Student: The target is an HPr family phosphocarrier protein from Collinsella, possibly one domain of it: MIEFSHVISDAEGLHARPVALVASAVHPWESSVTVTCRGASTSARDLMGLMGLCARRGDELAVRVEGPDEEACAAALREVFTF
The binder is a nanobody, numbered sequentially along its chain, and it starts as: QVQLQESGGGLVAAGGSLRLSCAASGNISSINWMGWYRQAPGKERELVASILINGVTTYADSVKGRFTISRDNAKNTVYLAMASLKPEDTAVYYCAAVSVDTVNWGPPPGSMEEYWGQGTQVTVSS

Here is the predicted structure of the unmutated complex.
Amino acid sequence: MIEFSHVISDAEGLHARPVALVASAVHPWESSVTVTCRGASTSARDLMGLMGLCARRGDELAVRVEGPDEEACAAALREVFTF
Amino acid sequence: QVQLQESGGGLVAAGGSLRLSCAASGNISSINWMGWYRQAPGKERELVASILINGVTTYADSVKGRFTISRDNAKNTVYLAMASLKPEDTAVYYCAAVSVDTVNWGPPPGSMEEYWGQGTQVTVSS
């Protein structure tokens, strides 16, 4: 199990473009990826769930990666949490 | 609808090089991820390399340092430069792409679609 966090700097927050990028980055991996913001959690594979977090600039996203390929998955995901 | 056209496979001596290409056509504006898988006889298909629309790349440990993935966004083409080839690299190489549609708000929600090429054979002789 691997966890990391990211504070959103994008003026539009977690909008459709970063949502699409995160979901695409998770696609090739088998690990479960959970994103939590302000106590609400969703799968990174769930486009509507990510949009529904309504995360804004300054919010902290907690990312949990758990599975057989968790190290490679988490490494790849860290590269896309730049919004 | 997206179509993928692979090219560049063939027979090469160990230590040699090949460059695979995969051109995407059709409704390509939503392609966020492209990558290469390979499958050797009697083995499971494995991810070799991938590249996201923002340029972030991944590599399988077995090819790291020898293979390089790149994309030309103007041509919607992904390349796999393969160097220092080994007999263990012998496989059918498949191009894959993922599109994400986030335009539709409401049911059904945004969706991801996966597309595959037909595969190209790479054979590395010892």
Where on the target does it sit?

Tutor: Mostly on two helical stretches, one running from A16 to H27 and one from A72 to V80, with L47 nearby and P28 and W29 in a loop. Much of this surface is alanine, so it is shallow and greasy, with H27 and E79 adding polar spots. All three of the binder's CDRs take part. Both the structures and the better-or-worse verdicts are computed, and no measurement has confirmed them.

Student: Start with CDR1. N32 only grazes the target's A20 and S24. What does N32Y do?

Tutor: It is a far poorer predicted binder, so the reference stays as it was. The model no longer finds a reliable placement for the nanobody, so there are no new contacts to read. Perhaps tyrosine is too bulky beside these small residues.

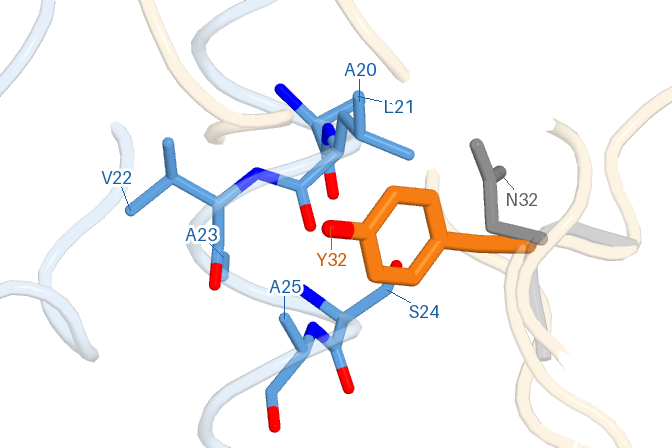
Close-up of N32Y laid onto the earlier design's pose, with the old side chain gray, the new one orange, and target residues A20, L21, V22, A23, S24 and A25 blue. In every panel, a dashed line is a polar contact in that particular model; the text follows the consensus of the predictions, so the two can differ.

Student: The next variant combines W33Y, N54S and V98I. In the reference, W33 covers the target's P28, N54 rests on L21, and V98 sits against H27.

Tutor: Predicted affinity falls sharply, and the reference is kept. Again the pose is unreliable. Three contact residues change at once, so the blame can't be assigned to any one of them.

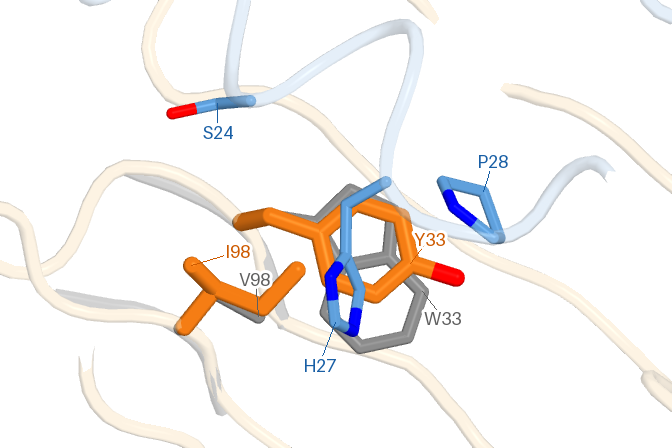
Close-up of W33Y and V98I laid onto the earlier design's pose, with target residues S24, H27 and P28.

Student: Back to position 32, with N32D. Aspartate is about the size of asparagine, so the light touch on A20 and S24 might survive.

Tutor: This substitution is predicted to be very harmful, and it is not carried forward. No dependable pose emerges. Since size barely changes, the added negative charge is the likelier problem, though that is an inference.

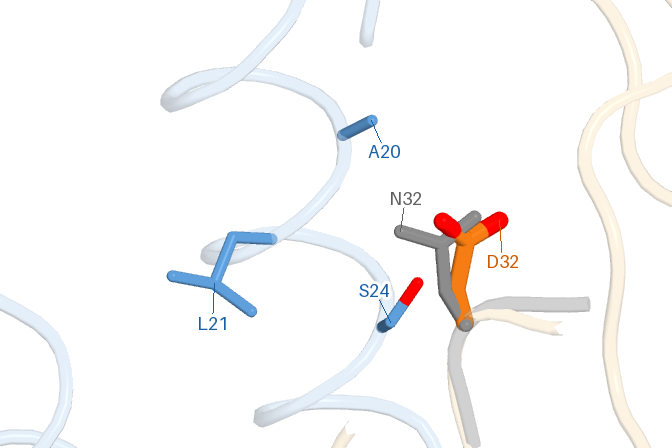
Close-up of N32D laid onto the earlier design's pose, with target residues A20, L21 and S24.

Student: Now three CDR3 substitutions together: V100I, T102S and M112P. V100 sits on the target's A20, T102 just reaches A16 and A20, and M112 covers A23.

Tutor: The variant is a poorer predicted binder, and the reference stands. The interface isn't modelled with confidence, so nothing separates the three effects. Swapping flexible methionine for rigid proline is one suspect, but only that.

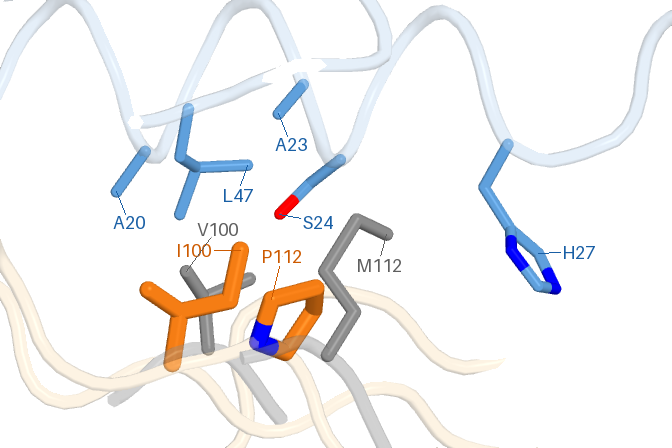
Close-up of V100I and M112P, with target residues A20, A23, S24, H27 and L47.

Student: What about E114Y? E114 both hydrogen-bonds to the target's H27 and lies against it.

Tutor: Predicted affinity drops a long way, so E114 remains. The model can't place this variant reliably. A bulky ring may not fit where a slim, flexible chain did.

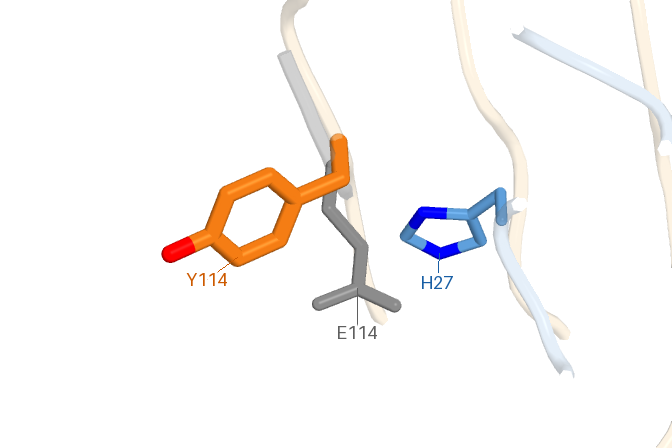
Close-up of E114Y laid onto the earlier design's pose, with target residue H27.

Student: The next variant carries I53W, T102D and P109V. I53 has a marginal contact with the target's L21, T102 a marginal one with A16 and A20, and P109 rests on M48.

Tutor: Together they are predicted to be harmful, and none is kept. With the pose uncertain, the contacts don't show which substitution is responsible.

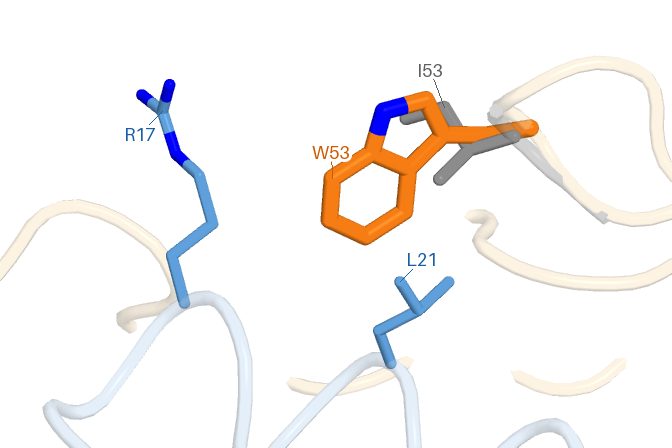
Close-up of I53W, with target residues R17 and L21.

Student: L52 in CDR2 touches the target's L21, S24 and A25. Would L52F cover more of them?

Tutor: The prediction goes strongly the other way: this is a far poorer predicted binder, and L52 stays. No trustworthy pose comes back. Phenylalanine is just as greasy as leucine, so its larger, flat ring is the likelier trouble.

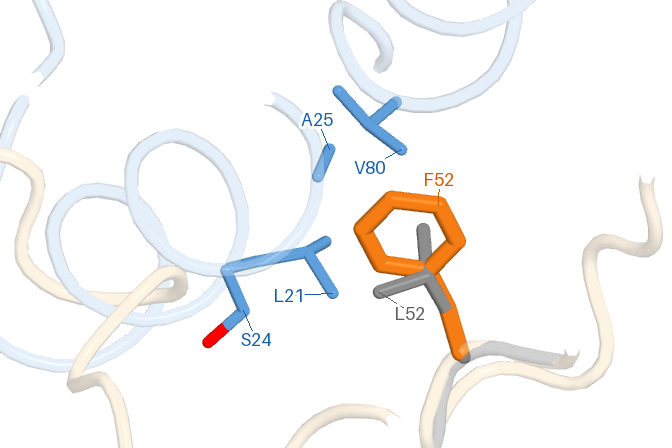
Close-up of L52F laid onto the earlier design's pose, with target residues L21, S24, A25 and V80.

Student: Then V100G, which strips the side chain from the residue resting on the target's A20.

Tutor: Predicted affinity falls heavily, and the reference keeps V100. The placement becomes unreliable. Glycine has no side chain to cover A20 and also makes the loop more flexible; either could contribute.

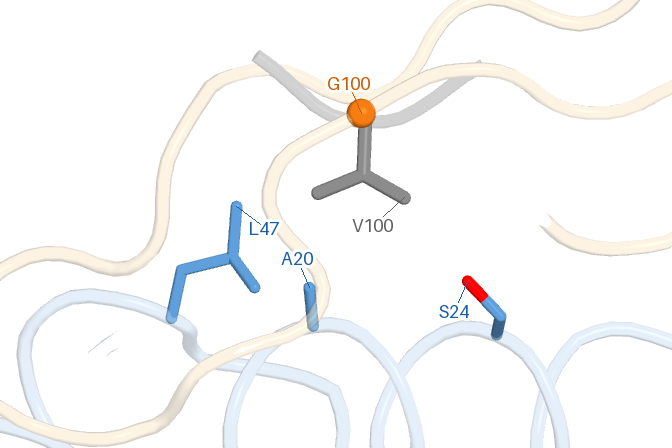
Close-up of V100G laid onto the earlier design's pose, with target residues A20, S24 and L47.

Student: In CDR2, T58 lies against the target's W29. What happens with T58H?

Tutor: This one is a better predicted binder, and H58 joins the reference. The contact partner is still W29, but now an aromatic ring meets an aromatic ring, which plausibly makes a fuller contact than threonine can.

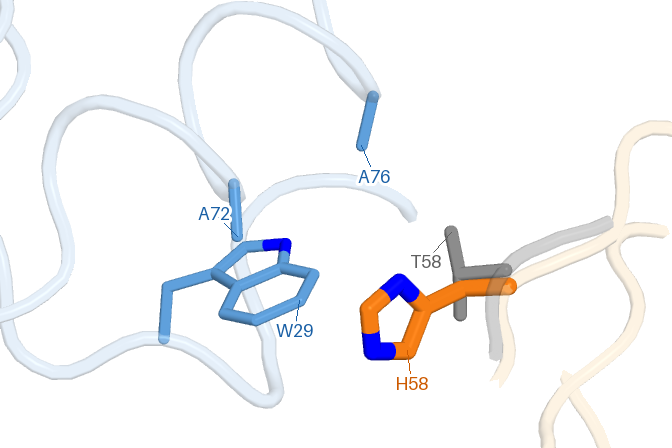
Close-up of T58H, with target residues W29, A72 and A76.

Student: With H58 in place, the next variant adds V56F, P107R and E114K. V56 touches the target's E79, P107 has no steady contact, and E114 bonds to and leans on H27.

Tutor: Predicted affinity rises, and all three are carried forward. F56 now reaches A76 as well as E79, while K114 keeps both the hydrogen bond and the contact with H27. R107 still touches nothing steadily. M112 gains H27, but L47 of the binder loses P28 and P109 loses M48. The wider reach of F56 is a reasonable partial explanation, yet the three arrive together, so none can claim the gain.

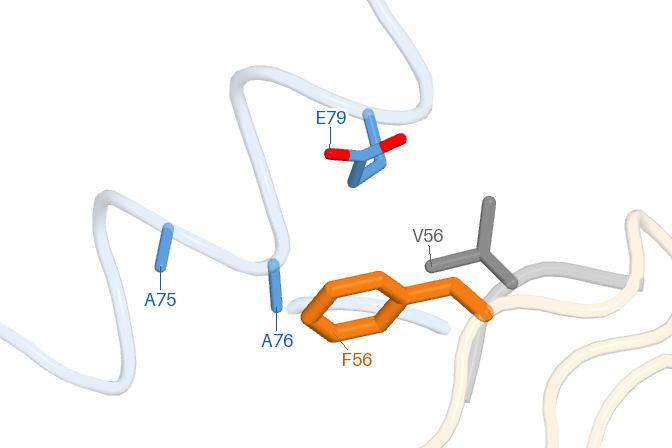
Close-up of V56F, with target residues A75, A76 and E79.

Student: In this reference, N54 hydrogen-bonds to the backbone of the target's E79. What does N54P do?

Tutor: It is predicted to be very harmful, so N54 stays. P54 rests on L21 instead, and L52 picks up V80, but the bond to E79 is gone. Proline's side chain can't form such a bond, which probably matters more than the greasy contacts gained.

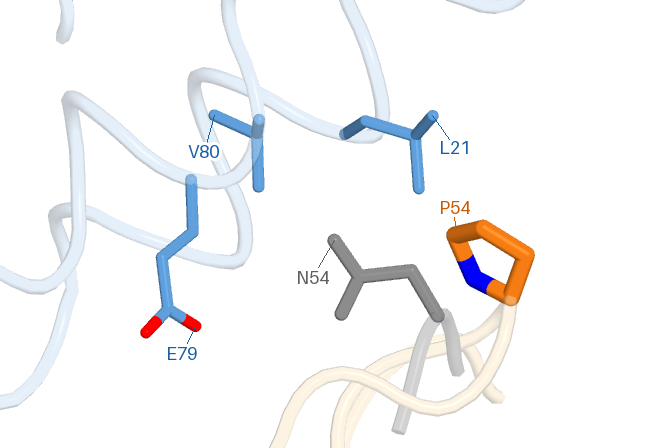
Close-up of N54P, with target residues L21, E79 and V80.

Student: V98 still sits against the target's H27. Does a small polar residue work there, as in V98S?

Tutor: No: predicted affinity falls far, and the reference is unchanged. The model gives no firm pose. Serine is smaller and more polar, so it likely covers H27 less well.

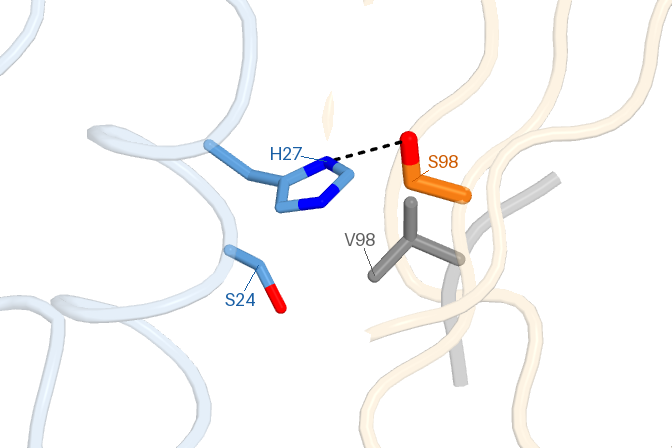
Close-up of V98S, with target residues S24 and H27.

Student: M112 now touches the target's A23 and H27. How does M112L compare?

Tutor: M112L makes a better predicted binder, and L112 enters the reference. L112 itself touches only A23, but its neighbors shift: N32 and V98 both reach S24, and F56 adds A75. On the other side, L52 loses S24 and K114 loses its hydrogen bond to H27. Leucine's shorter, more compact chain may let the loop settle closer, though the contacts alone don't prove it.

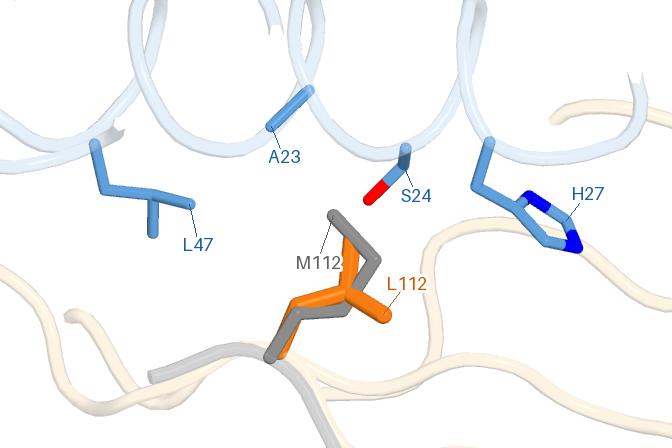
Close-up of M112L, with target residues A23, S24, H27 and L47.

Student: F56 now spans the target's A75, A76 and E79. What if it becomes threonine, F56T?

Tutor: That is a poorer predicted binder, and F56 is retained. T56 touches only E79. L52 regains S24, but N32 and V98 lose it, and N54 loses its bond to the E79 backbone. A small, partly polar side chain simply can't cover the two alanines as a ring does, which likely explains part of the drop.

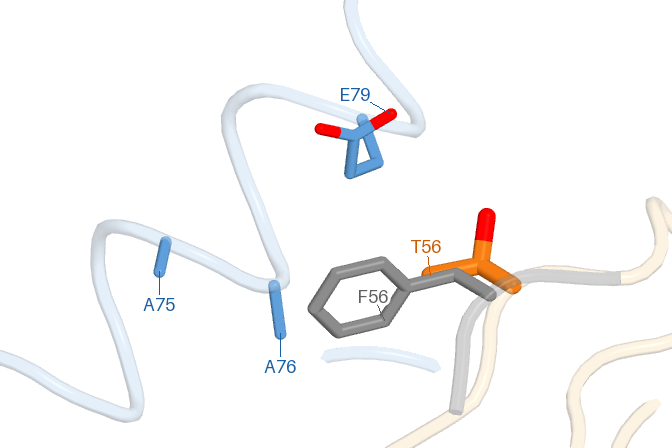
Close-up of F56T, with target residues A75, A76 and E79.

Student: V100 now touches the target's A20 and L47. Threonine has nearly the same shape, so what about V100T?

Tutor: It is predicted to be harmless, about level with the reference, which keeps valine. T100 holds A20 but gives up L47, and N32 loses S24. The similar size probably softens the cost of the added polarity.

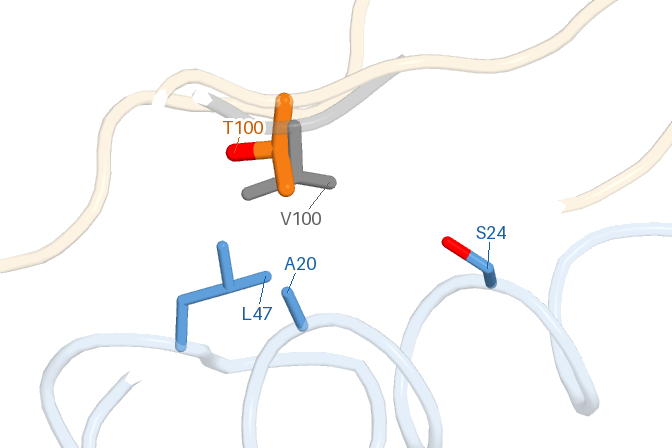
Close-up of V100T, with target residues A20, S24 and L47.

Student: Another combination: N32K, V98L and P109V. N32 now bonds to and rests on the target's S24, V98 touches S24 and H27, and P109 has no steady contact.

Tutor: Predicted affinity collapses, and all three are dropped. The pose is no longer dependable. Two of the replaced residues contact the target, but the variant can't say which change does the damage.

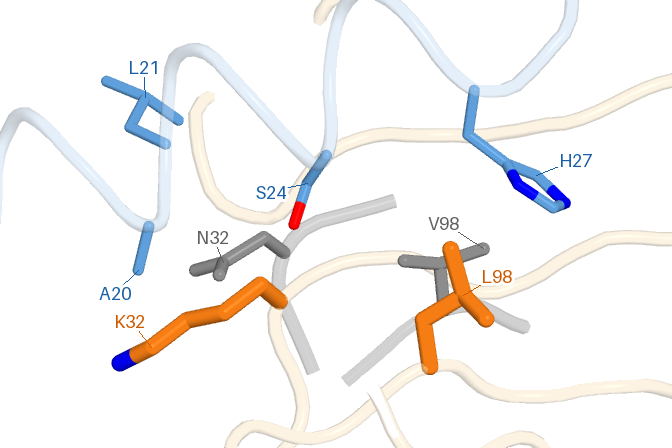
Close-up of N32K and V98L, with target residues A20, L21, S24 and H27.

Student: Would an aromatic ring at V98, as in V98Y, stack on the target's H27 while still touching S24?

Tutor: Not according to the model, which rates it a far poorer predicted binder with no settled pose. V98 stays. Tyrosine is much larger than valine, so crowding is the likely reason.

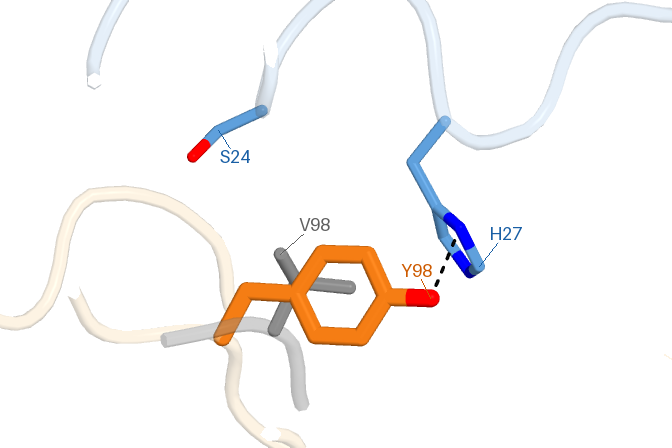
Close-up of V98Y, with target residues S24 and H27.

Student: And V100S, at the residue covering the target's A20 and L47?

Tutor: Predicted affinity falls, and the reference holds. S100 only brushes A20. L112 gains L47, but N32 loses S24. Serine is smaller and more polar than valine, so it probably leaves this greasy patch poorly covered.

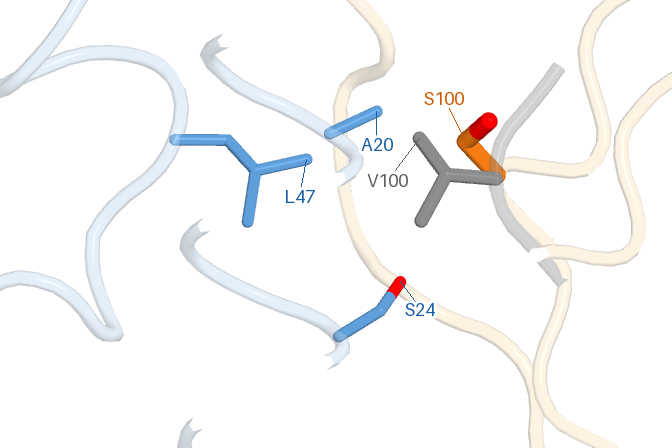
Close-up of V100S, with target residues A20, S24 and L47.

Student: So which design is the best overall?

Tutor: The reference carrying T58H, V56F, P107R, E114K and M112L. It is a far better predicted binder than the start, with a confidently modelled interface, though whether it really binds is unknown. Its sequence is: QVQLQESGGGLVAAGGSLRLSCAASGNISSINWMGWYRQAPGKERELVASILINGFTHYADSVKGRFTISRDNAKNTVYLAMASLKPEDTAVYYCAAVSVDTVNWGRPPGSLEKYWGQGTQVTVSS

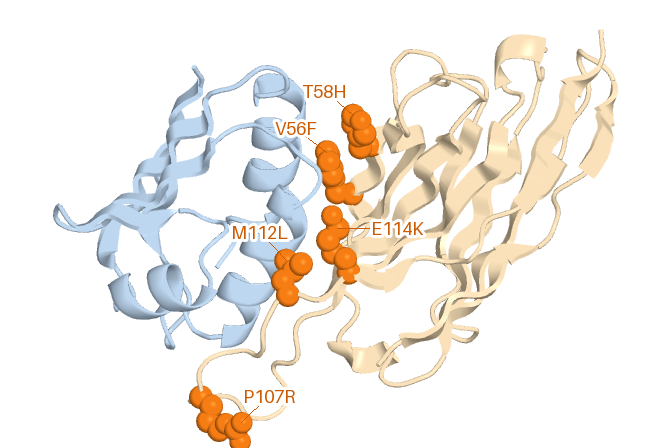
The whole complex, target pale blue and binder pale orange, with the side chains that differ from the start as orange spheres.

Student: What does this target want from a binder, then?

Tutor: The predictions favor close-fitting greasy side chains over the alanine-rich helices, plus a few well-placed polar ones.

In CDR1, keep N32, which bonds to the target's S24; tyrosine and aspartate each cost a great deal. W33 covers H27 and P28, but its one replacement came in a group, so its own worth is untested.

In CDR2, keep L52, since phenylalanine does badly, and N54, whose side chain bonds to the E79 backbone. Position 56 favors a broad aromatic over threonine, to cover A75, A76 and E79. Position 58 favors histidine over threonine against W29.

In CDR3, V98 looks strict: serine and tyrosine both fail badly, so neither small and polar nor large suits it. Position 100 wants a side chain of valine's size; threonine passes, serine is poorer, and glycine is much worse. Leucine is favored over methionine at 112. At 114, avoid tyrosine; lysine keeps contact with H27, but its own benefit is unproven, as is that of R107.

Student: And the substitutions that only failed in company?

Tutor: Leave those open. The changes at 53, 102 and 109 were never tried alone, so the predictions advise caution there, not a rule.